# Side-chain substitutions in a minibinder against a Chryseobacterium rhodanese domain

An isoleucine near the start of a helix, with a lysine and an aspartate close by, marked the binding site on a rhodanese domain-containing protein from Chryseobacterium. A 64-residue minibinder was modelled against it. All structures and outcomes came from computational prediction, not from experiment.

Target sequence: MRNQIWGFIFVTSALLSACKTSTTATAQNNALPNIKEVVNSNDVTLVDVRVPEQYKEGTAKNAINIPLADIQSNIGSLKGKKVVVFCNKGIQADQAVQILKKNGVDVYDGTSWKNVKAIQEENAAPK

Starting binder: QEPLTREEALRILASPKYYDEYDDFMYEAKQERRSQYSSDEEFYEDMEEEYMEKKGLTEEDLEQ

Predicted structure:
Amino acid sequence: MRNQIWGFIFVTSALLSACKTSTTATAQNNALPNIKEVVNSNDVTLVDVRVPEQYKEGTAKNAINIPLADIQSNIGSLKGKKVVVFCNKGIQADQAVQILKKNGVDVYDGTSWKNVKAIQEENAAPK
Amino acid sequence: QEPLTREEALRILASPKYYDEYDDFMYEAKQERRSQYSSDEEFYEDMEEEYMEKKGLTEEDLEQ
Repeated sequence: MRNQIWGFIFVTSALLSACKTSTTATAQNNALPNIKEVVNSNDVTLVDVRVPEQYKEGTAKNAINIPLADIQSNIGSLKGKKVVVFCNKGIQADQAVQILKKNGVDVYDGTSWKNVKAIQEENAAPK
Repeated sequence: QEPLTREEALRILASPKYYDEYDDFMYEAKQERRSQYSSDEEFYEDMEEEYMEKKGLTEEDLEQ
């Protein structure tokens, strides 16, 4: 392990998940960290944080567009919802997550619109 | 003169003028420097400020 001490400590921070115990929220849908389950929830709000030009070229099914620059002013419409944010490479989604979490929004990082779309398509595939 | 709020900075950085270059800058920074920070929040806030300073962006760019 070459200077990866912090990386291993971050992984061993599983204690944080045990300490947090999302069990206070009821009969959870089994560890809400599962992005695949969140994306396919009936009550999810999918938010593409890219500029409108990119959103219009293609995005995940049923996604709305709230550009990153407008996320702060749209917090009120997102409070109380289960939100997934995504963009092209995940950078803007990470920034949106930080903003929304600081303001009490139940937000998940979907990384890219292609990742979210792939999750949706995986769920729709016949088994 | 006053430091930009994060919302003001992101309004500039996520605008069509800077969006692509900023996205590339942050992606590279994440690969090279994220490990130097204890949290994503510290990393992104620091990199946002660094990019703004590198490009000479200030509150004047909010209106332009």

Each step made substitutions in the current lead, initially the starting binder, and was compared with it.

## Step 1: M26P, E45D

Binder Met26, in helix 2, packed against target Ile91, and Glu45, in helix 3, formed a salt bridge with target Lys102. Substituting proline and aspartate was predicted to weaken binding. The variant could not be placed reliably. Proline may have disrupted the helix, or the shorter acid may have fallen short of the lysine.

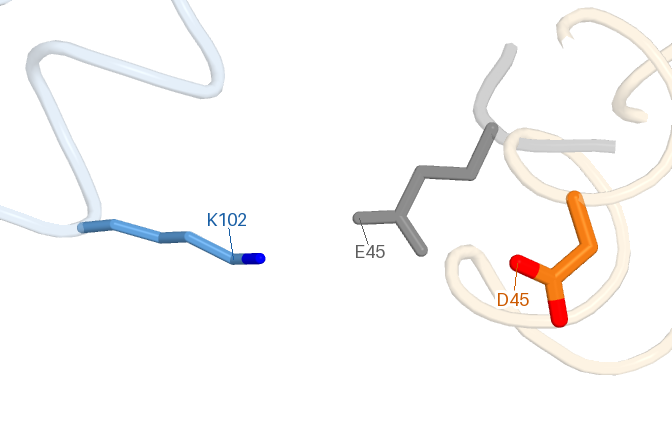
E45D near target Lys102, with the old side chain gray, the new one orange and the target residue blue. The close-ups each come from a single predicted structure, whose polar contacts are dashed; a bond that most other predictions lack is treated as absent in the text.

## Step 2: Y19W, Y22V

Both tyrosines sat in binder helix 2, Tyr19 hydrogen bonding to target Gln54 and Asn88, and Tyr22 to target Gln95. The tryptophan and valine variant ranked lower. Its position on the target was uncertain, possibly because neither replacement offered a hydroxyl to these amides.

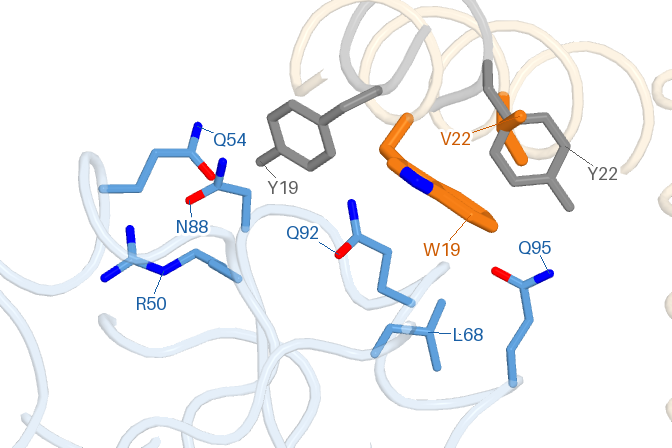
Y19W and Y22V with target residues including Gln54, Asn88 and Gln95.

## Step 3: L10Y, Y27I, E48N

Binder Leu10, in helix 1, lay against target Leu68 and Ile99. Tyr27, in helix 2, touched target Lys89 and Ile91, and Glu48, in helix 3, hydrogen bonded to target Gln95. The variant ranked far higher and became the current lead.

Tyr10 extended its coverage to target Ala69, while Ile27 and Asn48 kept their predecessors' partners. The binder shifted, bringing Tyr22 onto target Ile91 and Asp23 onto Lys89 and Ile91. It lost contacts from Arg6 to target Gln98, Glu7 to Gln72 and Tyr19 to Gln92. A larger residue at 10 and a smaller one at 27 may have seated it better on the nonpolar surface, although their contributions were not separated.

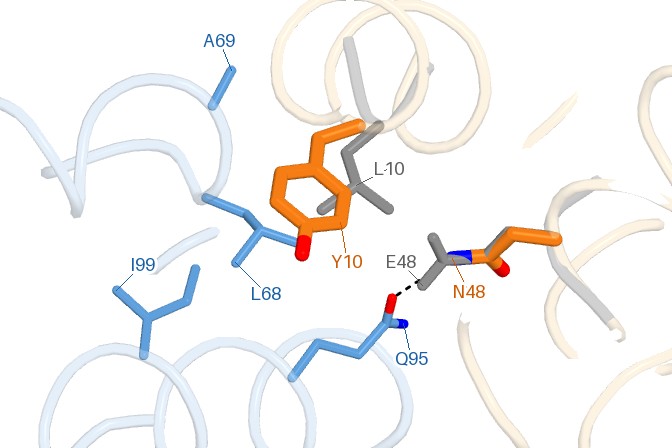
L10Y and E48N with target Leu68, Ala69, Gln95 and Ile99.

## Step 4: Q31H, Y44F, N48T

Binder Gln31 had no persistent partner. In helix 3, Tyr44 lay across target Asp94 and Gln95 and hydrogen bonded to the aspartate, while Asn48 bonded to Gln95. Predicted binding weakened sharply. Phe44 still packed and also reached target Gln98, but Thr48 only grazed Gln95 and His31 stayed unengaged. Losing both hydrogen bonds was the likely cost, and binder Tyr10 and Tyr22 also left target Ile99 and Ile91, respectively.

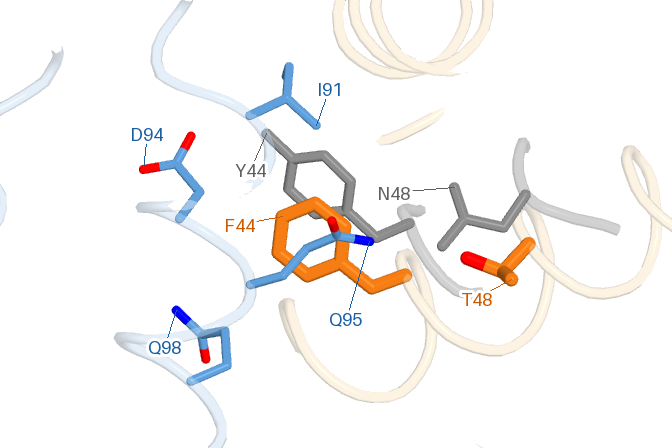
Y44F and N48T with target Ile91, Asp94, Gln95 and Gln98.

## Step 5: E7R, M26Q, Q31E

Binder Glu7 brushed target Ala69 and Gln72, Met26 rested on target Ile91, and Gln31 was free. This combination ranked far lower. No dependable binding arrangement emerged. Polar glutamine probably suited the isoleucine poorly, though the charge changes could also have mattered.

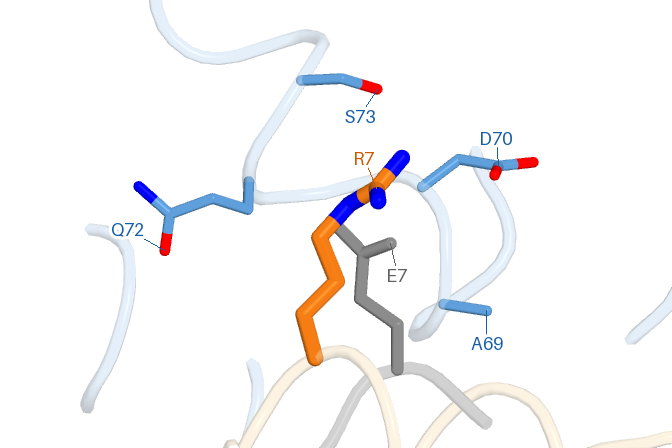
E7R with target Ala69, Asp70, Gln72 and Ser73.

## Step 6: R11K, Y44L

Binder Arg11, in helix 1, touched target Ala69, and Tyr44 engaged target Asp94 and Gln95. Lysine and leucine were predicted to weaken binding greatly. The modelled complex was unreliable. As in step 4, position 44 had lost its hydroxyl, a plausible contributor.

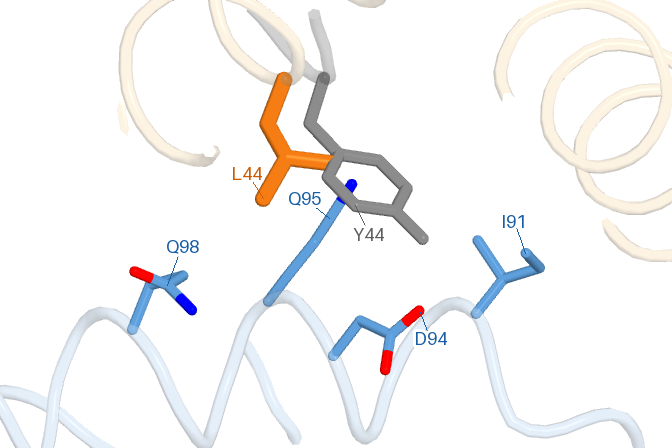
Y44L with target Ile91, Asp94, Gln95 and Gln98.

## Step 7: D24W, E41K

Binder Asp24, in helix 2, and Glu41, in helix 3, formed salt bridges with target Lys89 and Lys102, respectively. With tryptophan and lysine there, the design fell far below the current lead. Its placement was unresolved. Removing one acid and reversing the other's charge probably spoiled the match to the target's lysines.

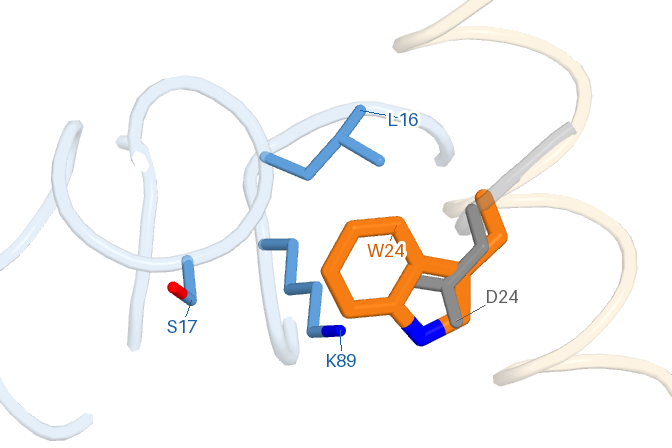
D24W with target Leu16, Ser17 and Lys89.

## Step 8: Y10L, I27Y, Y44W

Two substitutions restored starting residues, and the third enlarged position 44. Binder Tyr10 had covered target Leu68, Ala69 and Ile99, Ile27 had touched Lys89 and Ile91, and Tyr44 had bonded to Asp94. The result ranked much lower.

Leu10 reached only Leu68, and Trp44 packed without the hydrogen bond. Tyr27 kept both partners, but binder Tyr22 and Asp23 lost the packing gained in step 3. This fitted the earlier reading of positions 10 and 27, although the tryptophan confounded the comparison.

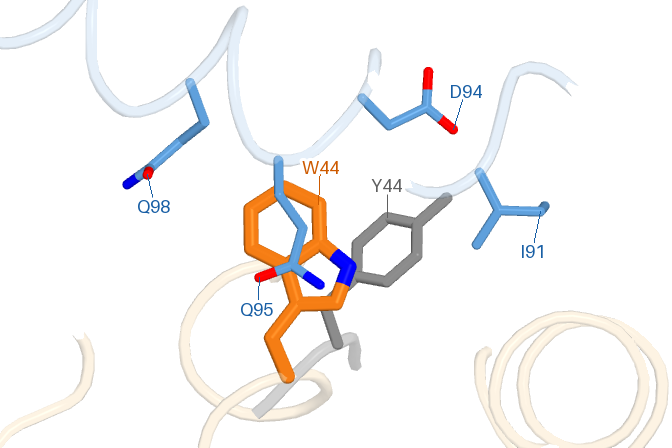
Y44W with target Ile91, Asp94, Gln95 and Gln98.

## Step 9: R11E, D24E, E41L

Binder Arg11 contacted target Ala69, while Asp24 and Glu41 paired with target Lys89 and Lys102. A large drop in predicted binding followed. The contacts could not be established. Leu41 could not form a salt bridge, and Glu11 may have been repelled by nearby target Asp70.

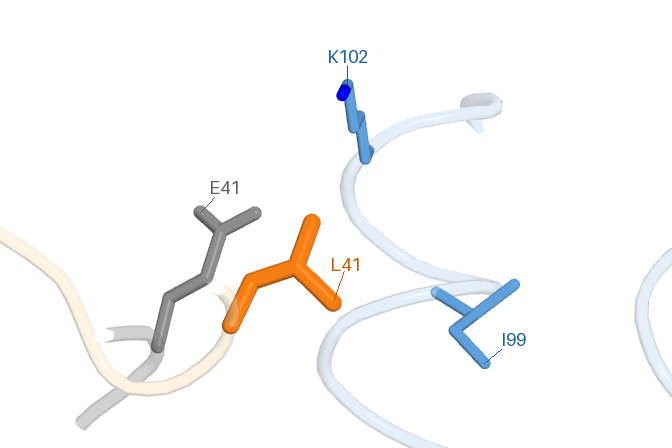
E41L with target Ile99 and Lys102.

## Step 10: R11I, D40H, N48H

Binder Arg11 lay against target Ala69, Asp40 in helix 3 against target Gln98, and Asn48 bonded to target Gln95. The variant ranked far lower. With no trustworthy complex, the cause stayed unclear, though a bulkier histidine may have fitted poorly beside Gln95.

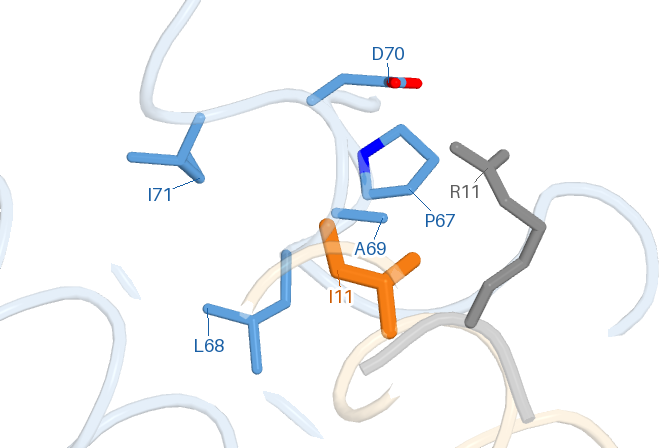
R11I with target Pro67, Leu68, Ala69, Asp70 and Ile71.

## Step 11: D40E, D46A

In binder helix 3, Asp40 touched target Gln98 and Asp46 had no lasting partner. The pair was predicted to strengthen binding and was carried forward. Glu40 sat near the like-charged target Asp94, and Ala46 made no steady contact, so the interface did not explain the gain. Both replacements favor helices more than aspartate does, which may have steadied helix 3.

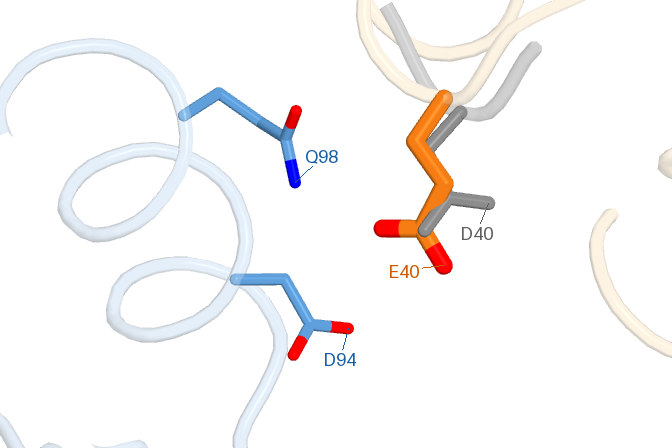
D40E with target Asp94 and Gln98.

## Step 12: R6F, M26Y, Y44T

Binder Arg6, in helix 1, now hydrogen bonded to target Gln72 and packed on Ile99. Met26 covered target Ile91, and Tyr44 bonded to target Asp94. Replacing them sent the design far down the ranking. The binder had no well-defined placement. Phenylalanine could not supply arginine's hydrogen bond, and threonine, despite its hydroxyl, was probably too short to stand in for Tyr44.

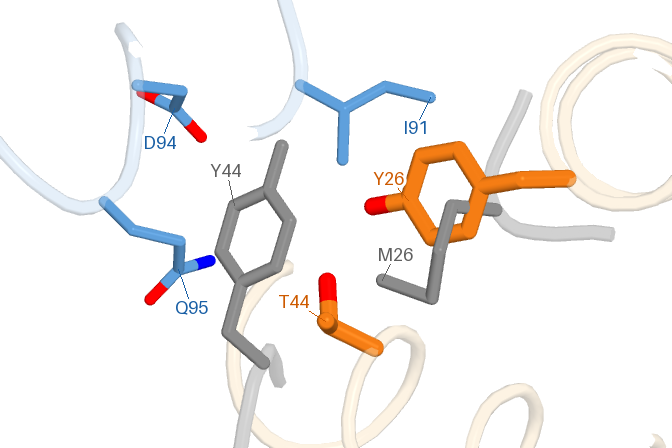
Y44T and M26Y with target Ile91, Asp94 and Gln95.

## Step 13: Y19A, M52L, E60A

By now binder Tyr19 only skimmed target Gln54 and Asn88. Met52 in helix 3 and Glu60 in a loop had no steady partners. The variant ranked higher and became the current lead. None of the new residues engaged the target, and a salt bridge from binder Arg11 to target Asp70 disappeared, leaving the gain unexplained by contacts. Tyr19 was evidently dispensable in this arrangement.

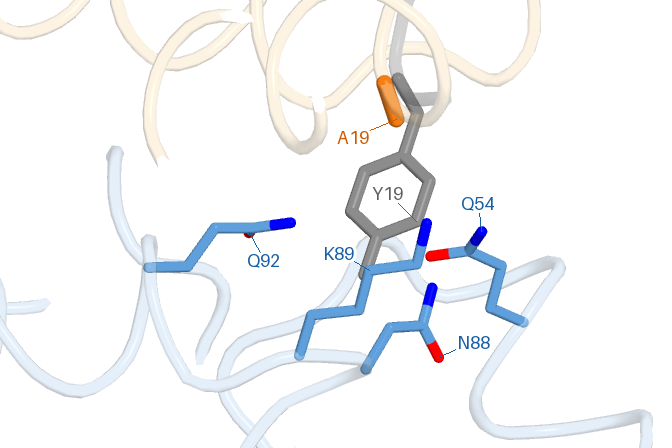
Y19A with target Gln54, Asn88, Lys89 and Gln92.

## Step 14: L13M, S38G, M47F

Binder Leu13 (helix 1), Ser38 (a loop) and Met47 (helix 3) all lacked steady target contacts. Their replacement was predicted to weaken binding greatly. The new residues also stayed clear, but binder Arg6 lost target Gln72 and Ile99, while Tyr44 gained Ile91. An indirect effect, such as glycine loosening the loop before helix 3, seemed plausible.

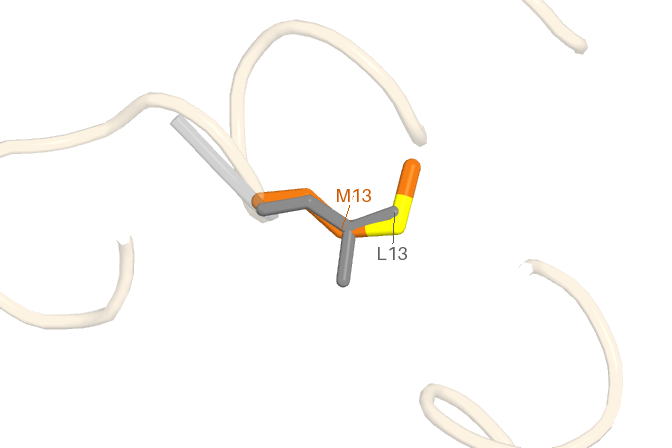
L13M on the binder, with no target residue close enough to be drawn.

## Step 15: L13M, Y51F, E59R

Binder Leu13, Tyr51 (helix 3) and Glu59 (a loop) made no lasting target contact. The ranking was essentially unchanged, and the current lead was kept. The replacements remained unengaged. Binder Arg11 regained target Asp70, while Asp23 lost target Ile91. L13M was thus tolerated in this company.

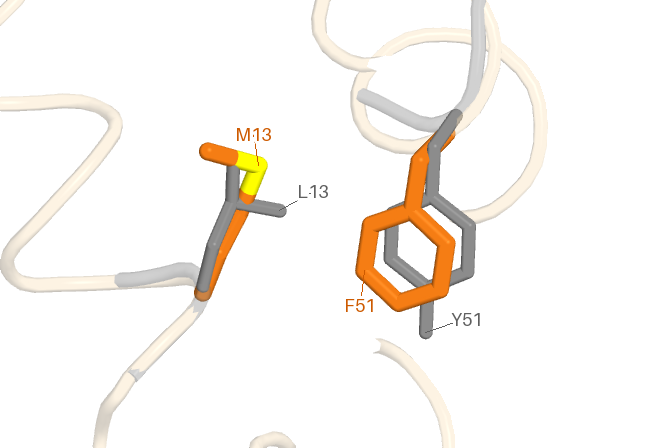
L13M and Y51F on the binder, with no target residue close enough to be drawn.

## Step 16: Q36E, M47F, Y51F

Binder Gln36, in helix 2, had no steady target partner, nor did Met47 or Tyr51. The variant ranked level with the current lead and was not adopted. None of the new side chains engaged the target, although the bridge from binder Arg11 to target Asp70 returned. With M47F also tolerated, the drop in step 14 probably reflected S38G or that particular combination.

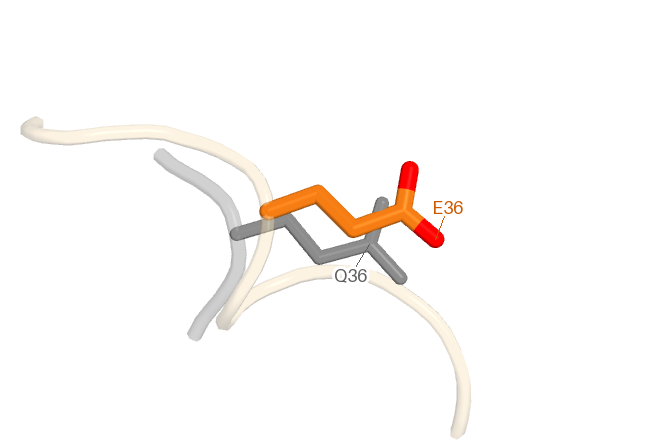
Q36E on the binder, with no target residue close enough to be drawn.

## Step 17: Q36E, Y51F

The same substitutions were made at the unengaged binder Gln36 and Tyr51, this time retaining Met47. Predicted binding hardly changed, and the current lead stood. The binder shifted and its Asp23 left target Ile91, but neither new residue made a steady contact.

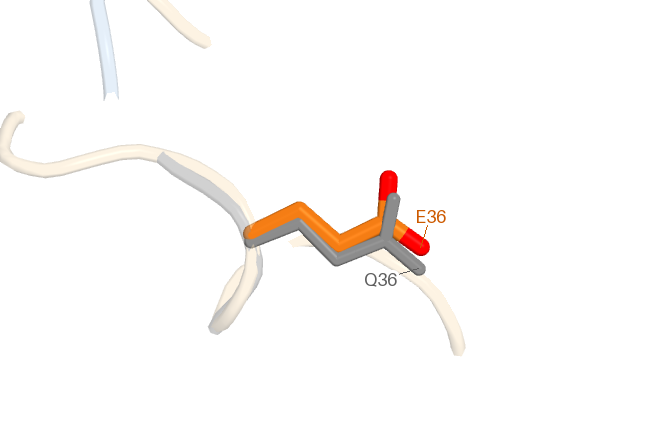
Q36E on the binder, with no target residue near enough to appear.

## The final design and what the target favored

The best design came from step 13 and carried L10Y, Y19A, Y27I, D40E, D46A, E48N, M52L and E60A. It ranked far above the start, and its interface was predicted with confidence.

Final binder: QEPLTREEAYRILASPKYADEYDDFMIEAKQERRSQYSSEEEFYEAMNEEYLEKKGLTEADLEQ

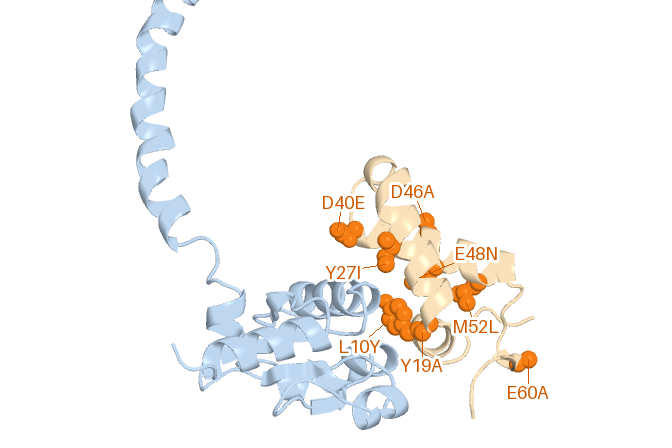
The final complex, with the target pale blue, the binder pale orange and side chains that differ from the start as orange spheres.

The predictions favored covering two nonpolar patches. Target Leu68, Ala69 and Ile99 took the large ring of binder Tyr10, with Arg6 alongside bonding to target Gln72. Target Ile91 was surrounded by binder Tyr22, Asp23, Met26 and Ile27, with flexible or compact nonpolar side chains preferred at 26 and 27.

The polar surroundings favored matched partners. Binder Tyr44 offered both packing and a hydroxyl for target Asp94, and Tyr22 and Asn48 hydrogen bonded to target Gln95. Binder Asp24, Glu41 and Lys30 paired with target Lys89, Lys102 and Asp94, respectively.

The predictions argued against replacing Tyr44, Met26 or Asn48 in the final arrangement, removing the acids facing the lysines, or putting proline in helix 2 or glycine at 38. Every variant that altered Arg11 also ranked far lower. Because substitutions always came in groups, these preferences remained inferences rather than isolated effects.